The target is a DUF5640 domain-containing protein from Pseudomonadota.

Target sequence: MQERLERDAPLPTEMQGHWVDVDDPSTGLVVSGGEVTYSGQGVDYDYKLIGQADGAVTVSLKVNDESKDDTFQRSNITELVITPDGELHAYNVKFASQFARVSR

Starting nanobody (VHH), numbered sequentially along the chain: QLQLVESGGGLVQAGGSLRLSCTASGFTFAMGWFRQGPGKEREFVASISYSGADTYYADSVKGRFTISRDNAKNTLYLQMNSLKSEDTAVYYCAASKGAFSTEEEYYAYWGKGTRVTVSS

The two are predicted to dock like this:
């Protein structure tokens, strides 16, 4: 079951903060309120779907214009997952990585 | 090690419907369906993100097939409607530890397949 929230609503507390790709520490992910920045590039999304199932916390980043959805999903991180083990994963149709917190 | 088991295949008349299922033995992120028709290379059919919020379909099945999942049951579904003889194939369930994609190289785990035959 998923809850729809507008872009300015914050992502789940578990996702907030500064993260680095576990396999490439020069690649960062920053979550600040409703803003998601991947490798210095903000994700330009319109709304989010937040869910919780089987101990995982999920956020899917969406755009209002369905005709642009394919391009958006190929160019941006579109889903973030905190696994039951507490690992942050983020991905799109072409890319996936696990992230670890900076300074924690 | 992760196991994927497909079911629901069979013989069906053109214009008919079938629902395929795939049960995973453990936690999975993205999942997808691929198929291999007689004498053809394996091709992408549909994929779905862990949350179910994002789906992709091959053009040949768009509007006729629906991918879905039930994470509480570790089960992936493919509802196939308006079946055509061209849909005859072995259908494979596949799973990734991350990205969902149309490219089979991103799927690390595969079922043995379930056969679908569409007669005219």
């Amino acid at each position: 079951m998923q809850e729809r929230l507008e872009r300015d609503a914050p992502l789940p507390t578990e996702m907030q903060g500064h993260w680095v790709d576990v396999d490439d520490p020069s690649t960062g992910l920053v979550v600040s309120g409703g803003e998601v920045t991947y490798s210095g590039q903000g994700v330009d999304y319109d709304y989010k779907l937040i869910g919780q199932a089987d101990g995982a916390v999920t956020v899917s980043l969406k755009v209002n214009d369905e005709s642009k959805d394919d391009t958006f999903q190929r160019s941006n991180i579109t889903e973030l997952v905190i696994t039951p083990d507490g690992e942050l994963h983020a991905y799109n149709v072409k890319f996936a990585s696990q992230f670890a917190r900076v300074s924690r | 090690q992760l196991q994927l088991v497909e079911s629901g295949g069979g013989l069906v008349q053109a214009g008919g419907s079938l629902r395929l299922s795939c049960t995973a033995s453990g936690f999975t992120f993205a999942m997808g369906w691929f198929r291999q028709g007689p004498g053809k290379e394996r091709e992408f059919v549909a994929s779905i993100s862990y949350s179910g919020a994002d789906t992709y379909y091959a053009d040949s099945v768009k509007g006729r097939f629906t991918i879905s999942r039930d994470n509480a049951k570790n089960t992936l579904y493919l509802q196939m409607n308006s079946l055509k003889s061209e849909d005859t194939a072995v259908y494979y369930c596949a799973a990734s530890k991350g990205a969902f994609s149309t490219e089979e190289e991103y799927y690390a785990y595969w079922g043995k397949g379930t056969r679908v035959t569409v007669s005219s």

All structures and outcomes here are computed predictions, with no experimental check.

## Step 1: Y50F and A99V

With Y50F and A99V in the starting nanobody, the modelled interface deteriorates. Binder Y50 rests on target A56 and T58 and hydrogen bonds to the backbone of target A53, which phenylalanine's side chain cannot do. Binder A99 only grazes the target around F95. The variant cannot be placed reliably, so either the missing hydroxyl or the bulkier valine could be responsible.

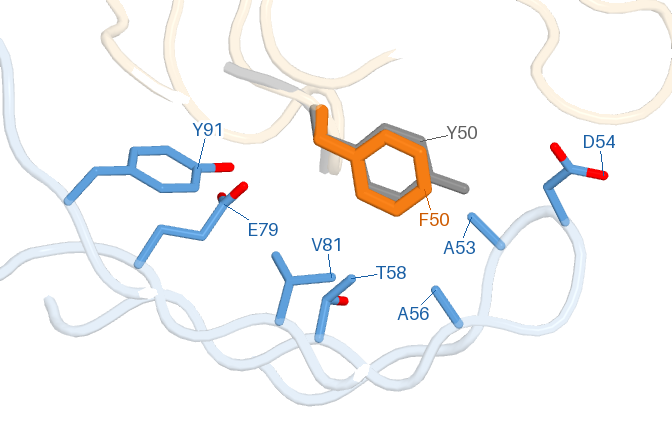
Y50F near target A53, A56, T58 and E79, with the old side chain in gray, the new one in orange and target residues in blue. Each close-up shows one of several predicted models, with close polar atoms joined by dashes; the text counts only contacts that most of the models share.

## Step 2: S51D

S51D makes the modelled interface deteriorate sharply. Binder S51 sits against target T58 and hydrogen bonds to target S60 and E79. Aspartate replaces a hydrogen bond donor with a negative charge beside that glutamate, a plausible reason why no dependable binding mode emerges.

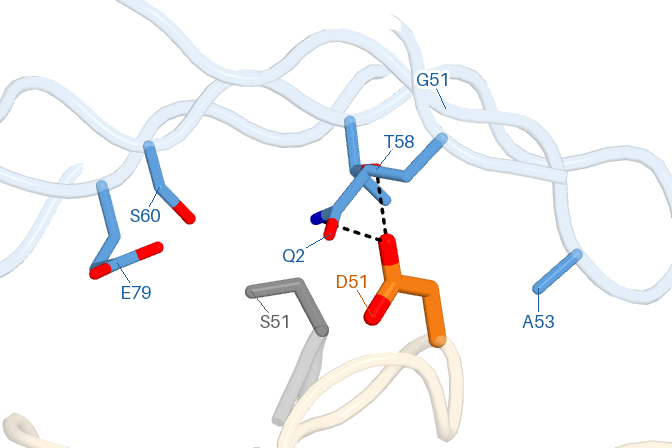
S51D among target T58, S60 and E79.

## Step 3: F100Y

The mutation is F100Y, and the modelled interface improves. Binder F100 lies against target Y91 and V93. Tyrosine keeps both contacts, extends the packing to target Q73 and N92, and hydrogen bonds to target Q73 and T78. The site seems to suit an aromatic ring with a polar tip. This variant becomes the parent, the design that further mutations build on.

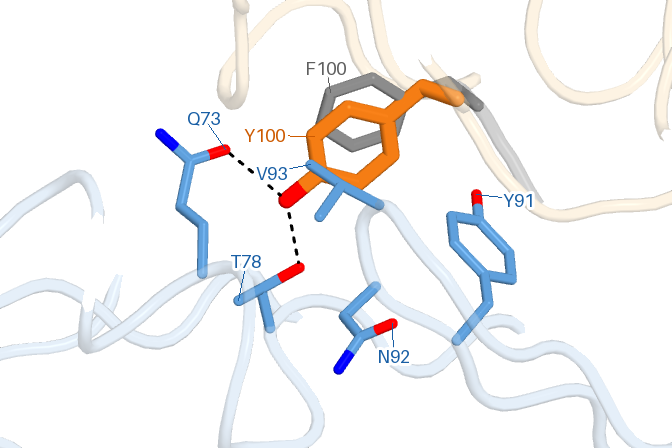
F100Y with target Q73, T78, Y91, N92 and V93.

## Step 4: A99S

After A99S, the modelled interface deteriorates. Binder A99 touches target F95 in the parent, and serine touches both F95 and A96, so lost contacts do not explain the result. Possibly a hydroxyl is costly to bury against these nonpolar side chains without a hydrogen bond in return.

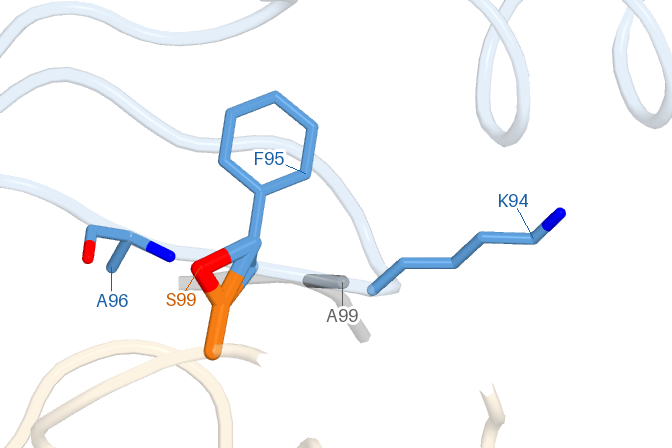
A99S beside target K94, F95 and A96, with the old binder laid onto the new pose.

## Step 5: G98L and Y100L

Combining G98L with Y100L causes a large deterioration in the modelled interface, and the binder's placement becomes uncertain. Leucine at 100 cannot reproduce the tyrosine's hydrogen bonds to target Q73 and T78. Leucine at 98 adds bulk where glycine only skims target Y91 and A96. The two effects cannot be separated here.

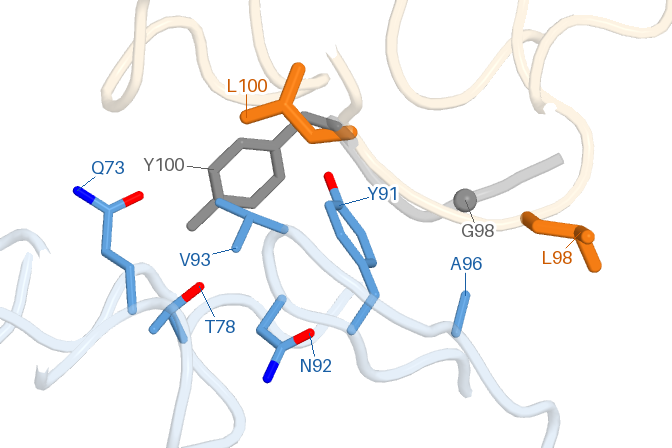
Y100L and G98L near target Q73, T78, Y91 and A96.

## Step 6: G98L and Y106G

When G98L is paired with Y106G, the modelled interface again deteriorates badly. Binder Y106 leans on target K94 and hydrogen bonds to its backbone. Glycine removes that side chain and may also loosen the binder's CDR3 loop. With no trustworthy pose to inspect, the leucine's share of the damage is unknown.

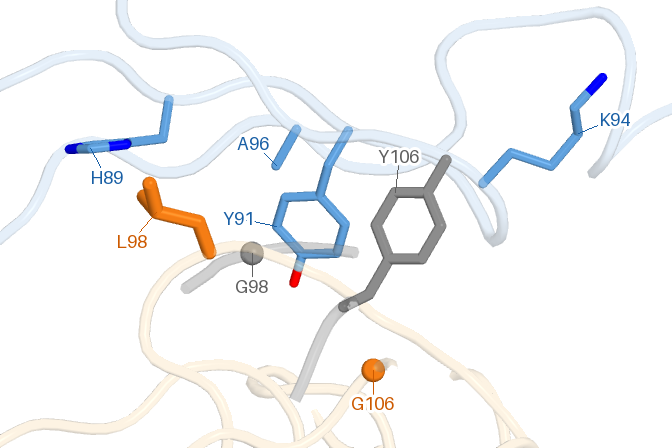
G98L and Y106G with target H89, Y91, K94 and A96.

## Step 7: Y50P and Y100F

Y50P and Y100F go in together, and the modelled interface deteriorates so far that no clear pose remains. In the parent, binder Y50 covers target A56, T58 and V81, while its backbone hydrogen bonds to target E79. Proline lacks both the aromatic ring and a backbone NH. Y100F also reverses the gain from step 3, so both probably contribute.

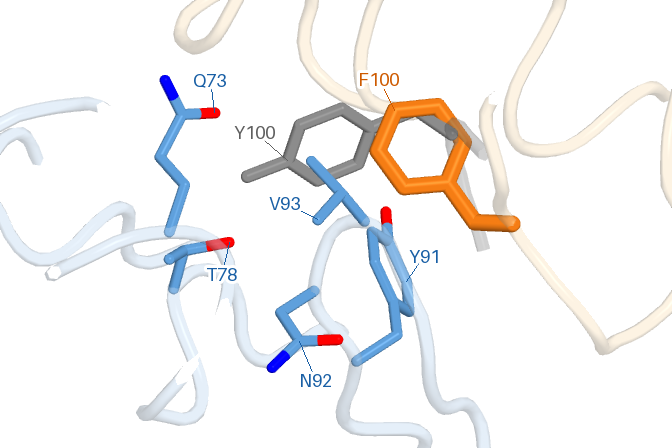
Y100F near target Q73, T78 and Y91, with the variant laid onto the parent's pose.

## Step 8: D54N and Y100L

With D54N and Y100L, the modelled interface deteriorates. Binder L100 still touches target V93 and makes backbone hydrogen bonds with target N92 and V93, but the bonds to target Q73 and T78 disappear. Binder Y56 also loses contact with target V93. At binder position 54, the salt bridge to target K62 becomes a hydrogen bond, and the bond to target S60 goes. Given step 3, losing the tyrosine is a likely cost.

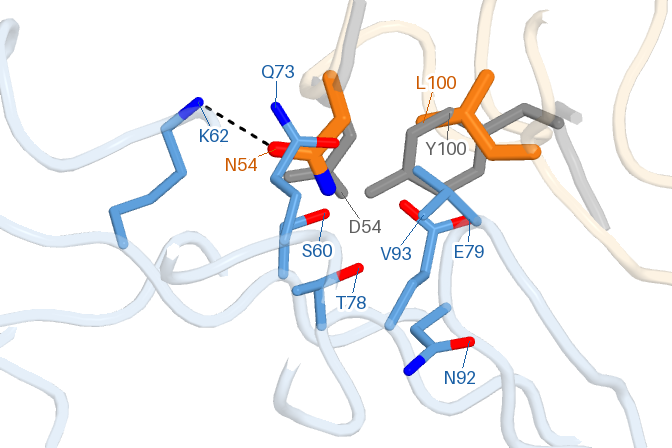
Y100L and D54N among target S60, K62, Q73, T78 and V93.

## Step 9: S49K and Y100H

S49K plus Y100H brings a steep deterioration in the modelled interface. Binder S49 hydrogen bonds to target E79. Lysine could in principle pair with that acid, but may be too long for a spot that serine already spans. Histidine at 100 is shorter than tyrosine and probably cannot reach the same partners. The predicted placement is too uncertain to test either idea.

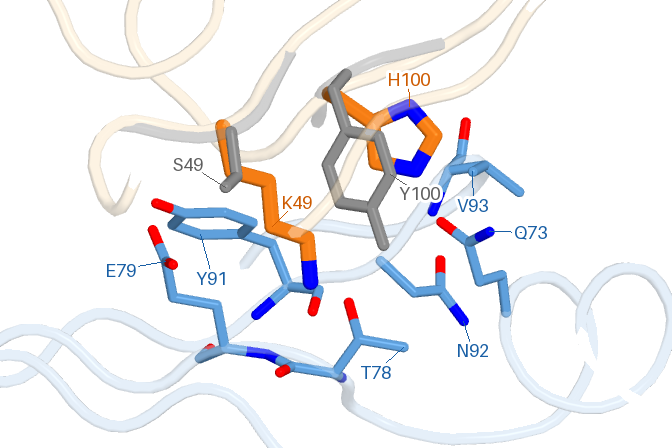
Y100H and S49K near target Q73, T78, E79 and Y91, with the variant laid onto the parent's pose.

## Step 10: A53V and D54N

This step combines A53V with D54N, and the modelled interface improves. Binder A53 offers only a backbone hydrogen bond to target K62, whereas valine packs against target Q2, L49, S60 and K62. Binder D54 has a salt bridge to target K62 but sits near the like charge of target E79. Neutral N54 gives up the bridge and hydrogen bonds to target E79 and the backbone of target T78.

Added packing and relief of repulsion may both help, though neither is isolated. Both mutations join F100Y in the new parent.

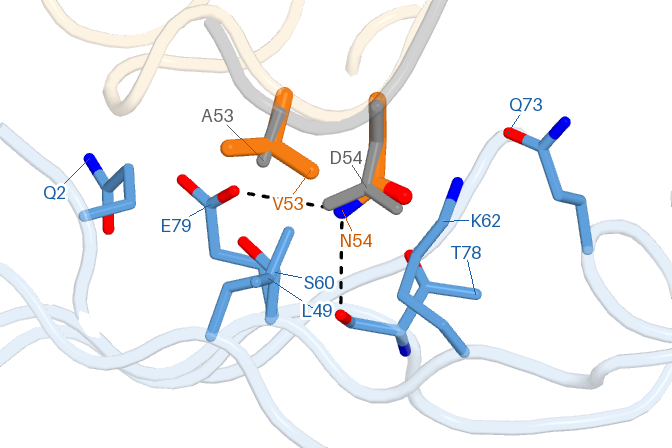
D54N and A53V with target Q2, L49, S60, K62, T78 and E79.

## Step 11: A99Y

On this parent, A99Y makes the modelled interface deteriorate. Tyrosine spreads over target K94, F95 and A96, where alanine meets only F95. The contacts give no clear reason for the decline, though fitting a large ring here might strain the loop that carries binder Y100.

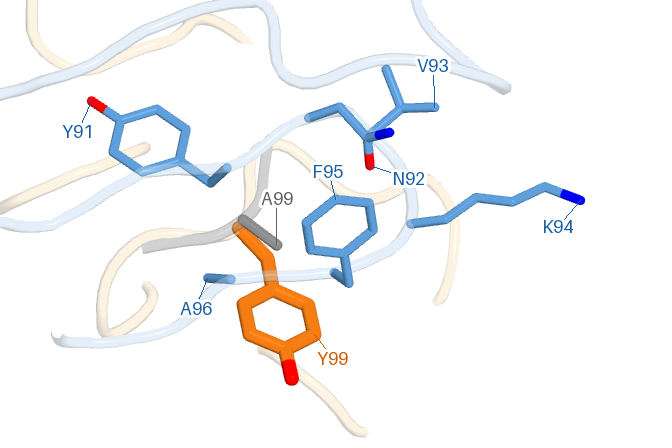
A99Y beside target K94, F95 and A96.

## Step 12: S51V and Y106K

Under S51V and Y106K, the modelled interface deteriorates. Valine keeps the contact with target T58 and the backbone bond to target E79, but loses the serine's side-chain bonds to target S60 and E79. Binder Y50 loses its own backbone bond to that glutamate. New hydrogen bonds, from binder K106 to the target K94 backbone and from binder N54 to target K62, apparently do not compensate.

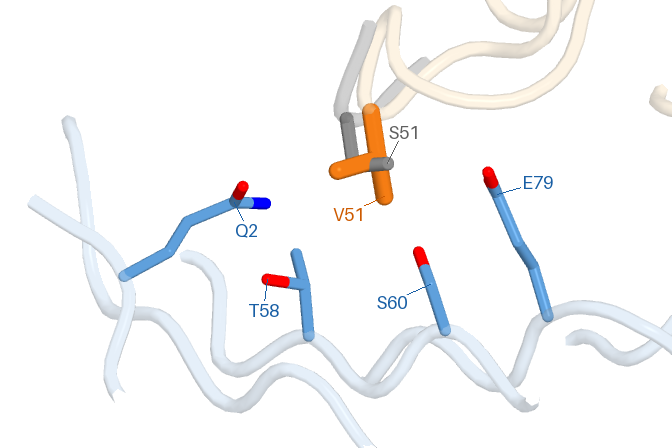
S51V among target Q2, T58, S60 and E79.

## Step 13: S51A and A99L

Next come S51A and A99L, with which the modelled interface deteriorates. Binder A51 makes only backbone hydrogen bonds, to target Q2 and E79, and binder N54 loses its bond to target E79. Leucine at 99 reaches target K94, F95 and A96, as tyrosine does in step 11. A thinner polar network and extra bulk at 99 are both plausible causes.

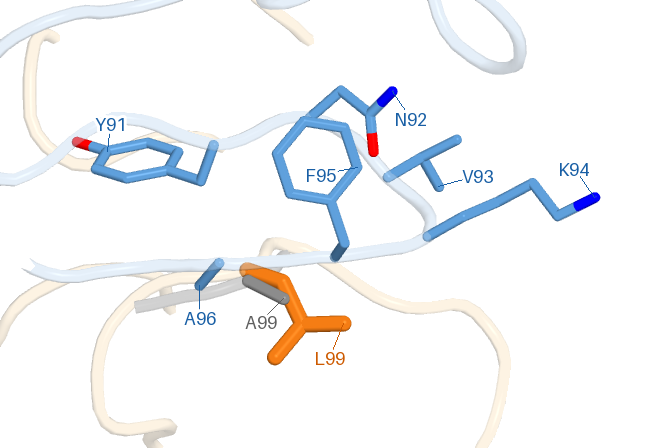
A99L next to target K94, F95 and A96.

## Step 14: F29L and G98L

Introducing F29L and G98L leads the modelled interface to deteriorate. Binder F29 contacts target T83 and H89, while leucine keeps only H89, and binder F27 now meets target T83 and P84. Binder L98 settles against target A96. These new contacts may be a poor exchange for the aromatic ring, but either mutation could be at fault.

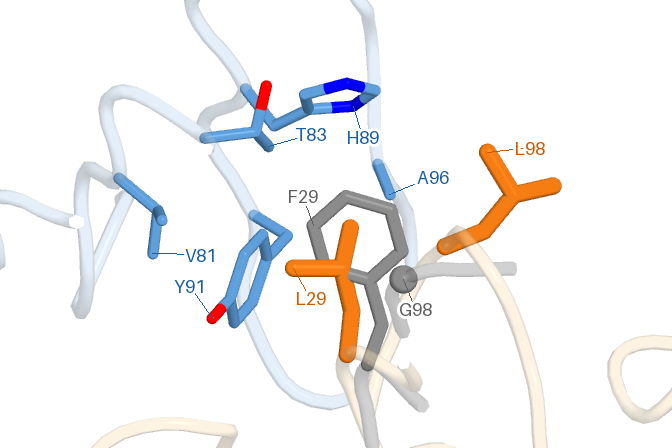
F29L and G98L near target T83, H89, Y91 and A96.

## Step 15: F29Y

With F29Y alone, the modelled interface deteriorates severely. The only addition is a hydroxyl on the ring that lies against target T83 and H89, yet the binder no longer has a reliable placement. The site may lack room or a partner for that group. The same chemical change helps at binder position 100, where the hydroxyl finds hydrogen bonds.

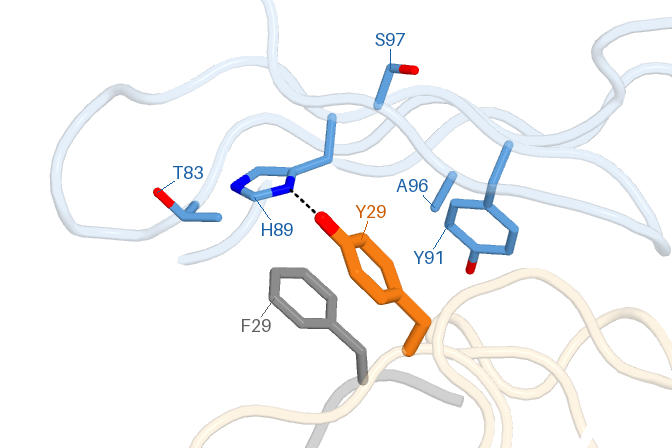
F29Y with target T83, H89, Y91, A96 and S97.

## Step 16: Y50F and S51D

Y50F and S51D are now tried together, and the modelled interface deteriorates. Binder F50 retains the packing on target A56, T58 and V81 and adds target A53. Binder D51 still hydrogen bonds to target S60, but its side chain now brings a like charge to target E79 in place of a hydrogen bond. That fits the repulsion suspected in step 2, although this variant keeps a defined pose.

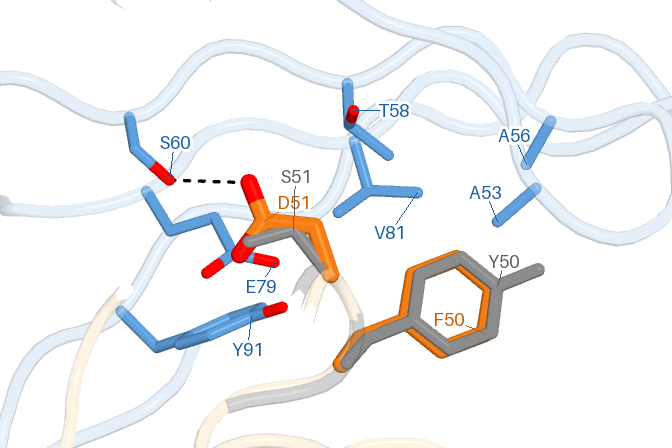
Y50F and S51D among target A56, T58, S60, E79 and V81.

## Step 17: Y100V

Y100V produces a major deterioration in the modelled interface, leaving no credible pose. Short, branched valine cannot hydrogen bond to target Q73 and T78 as tyrosine does, and is unlikely to cover target Y91, N92 and V93 as well. As a single mutation, this is direct evidence that the prediction depends on binder Y100.

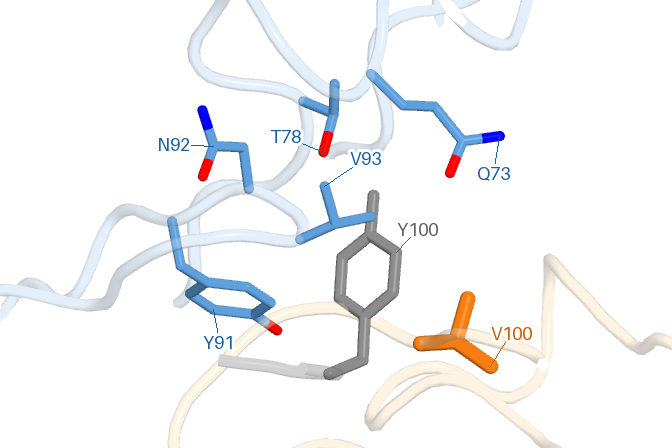
Y100V with target Q73, T78, Y91, N92 and V93.

## Step 18: S49M and S51R

With S49M and S51R, the modelled interface deteriorates heavily. Both binder serines hydrogen bond to target E79, and both replacements are much longer. Arginine complements the acid's charge, so crowding seems the likelier problem, although there is no dependable structure to confirm it.

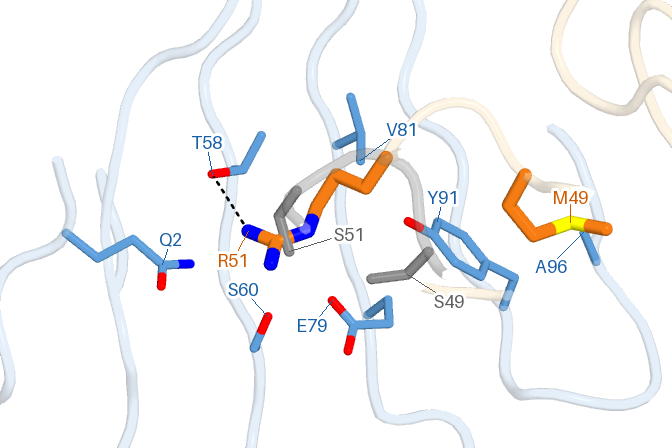
S51R and S49M near target T58, S60, E79 and V81.

## Step 19: A30G and G98Y

A30G and G98Y are added, and the modelled interface improves greatly. Where binder G98 only brushes the target, tyrosine packs against target V81, H89 and Y91. Binder Y50 gains contact with target A53, binder Y56 with target Q73, and binder N54 hydrogen bonds to target K62. Meanwhile binder F29 leaves target H89, and binder A99 leaves target F95.

The new ring probably fills underused space, reaching a patch that leucine does not pack against in step 14. Binder position 30 makes no stable target contact before or after, but glycine could help the loops adjust, so the credit belongs to the pair. Both are kept.

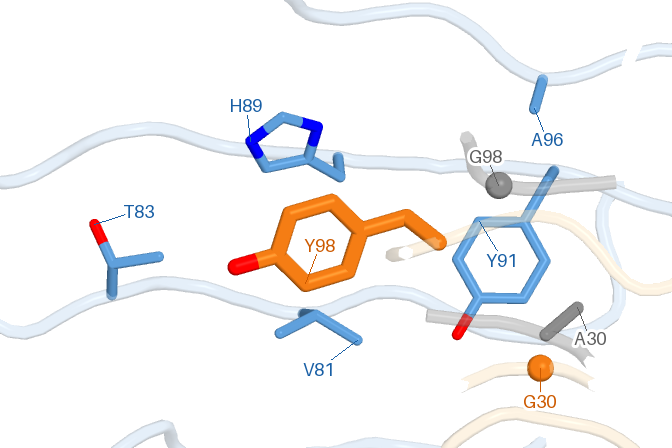
G98Y and A30G with target V81, T83, H89, Y91 and A96.

## The resulting design

The best design overall comes from step 19. It carries A30G, A53V, D54N, G98Y and F100Y, and its interface is confidently predicted and much improved over the start.

Final sequence: QLQLVESGGGLVQAGGSLRLSCTASGFTFGMGWFRQGPGKEREFVASISYSGVNTYYADSVKGRFTISRDNAKNTLYLQMNSLKSEDTAVYYCAASKYAYSTEEEYYAYWGKGTRVTVSS

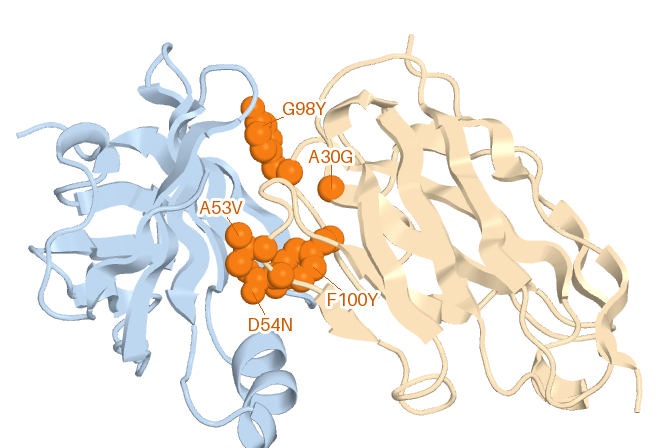
The whole final complex, with the target in pale blue, the binder in pale orange and side chains that differ from the start as orange spheres.

The predictions favor aromatic side chains around target V81, H89, Y91 and V93. Tyrosine at binder 100 has the clearest support, combining ring packing with hydrogen bonds to target Q73 and T78. Tyrosine at 98 is favored alongside glycine at 30, and alanine does best of the residues tried at 99. Binder Y50, Y56 and Y106 supply further packing.

Around target E79, the models prefer small, neutral hydrogen bonding residues: serine at binder 49 and 51, and asparagine at 54 together with a nonpolar valine at 53. They disfavor an acid at 51, tyrosine at 29, anything tried that is larger than alanine at 99, and loss of the tyrosine at 100. Long side chains at 49 and 51 also look best avoided, though that evidence comes only from paired mutations.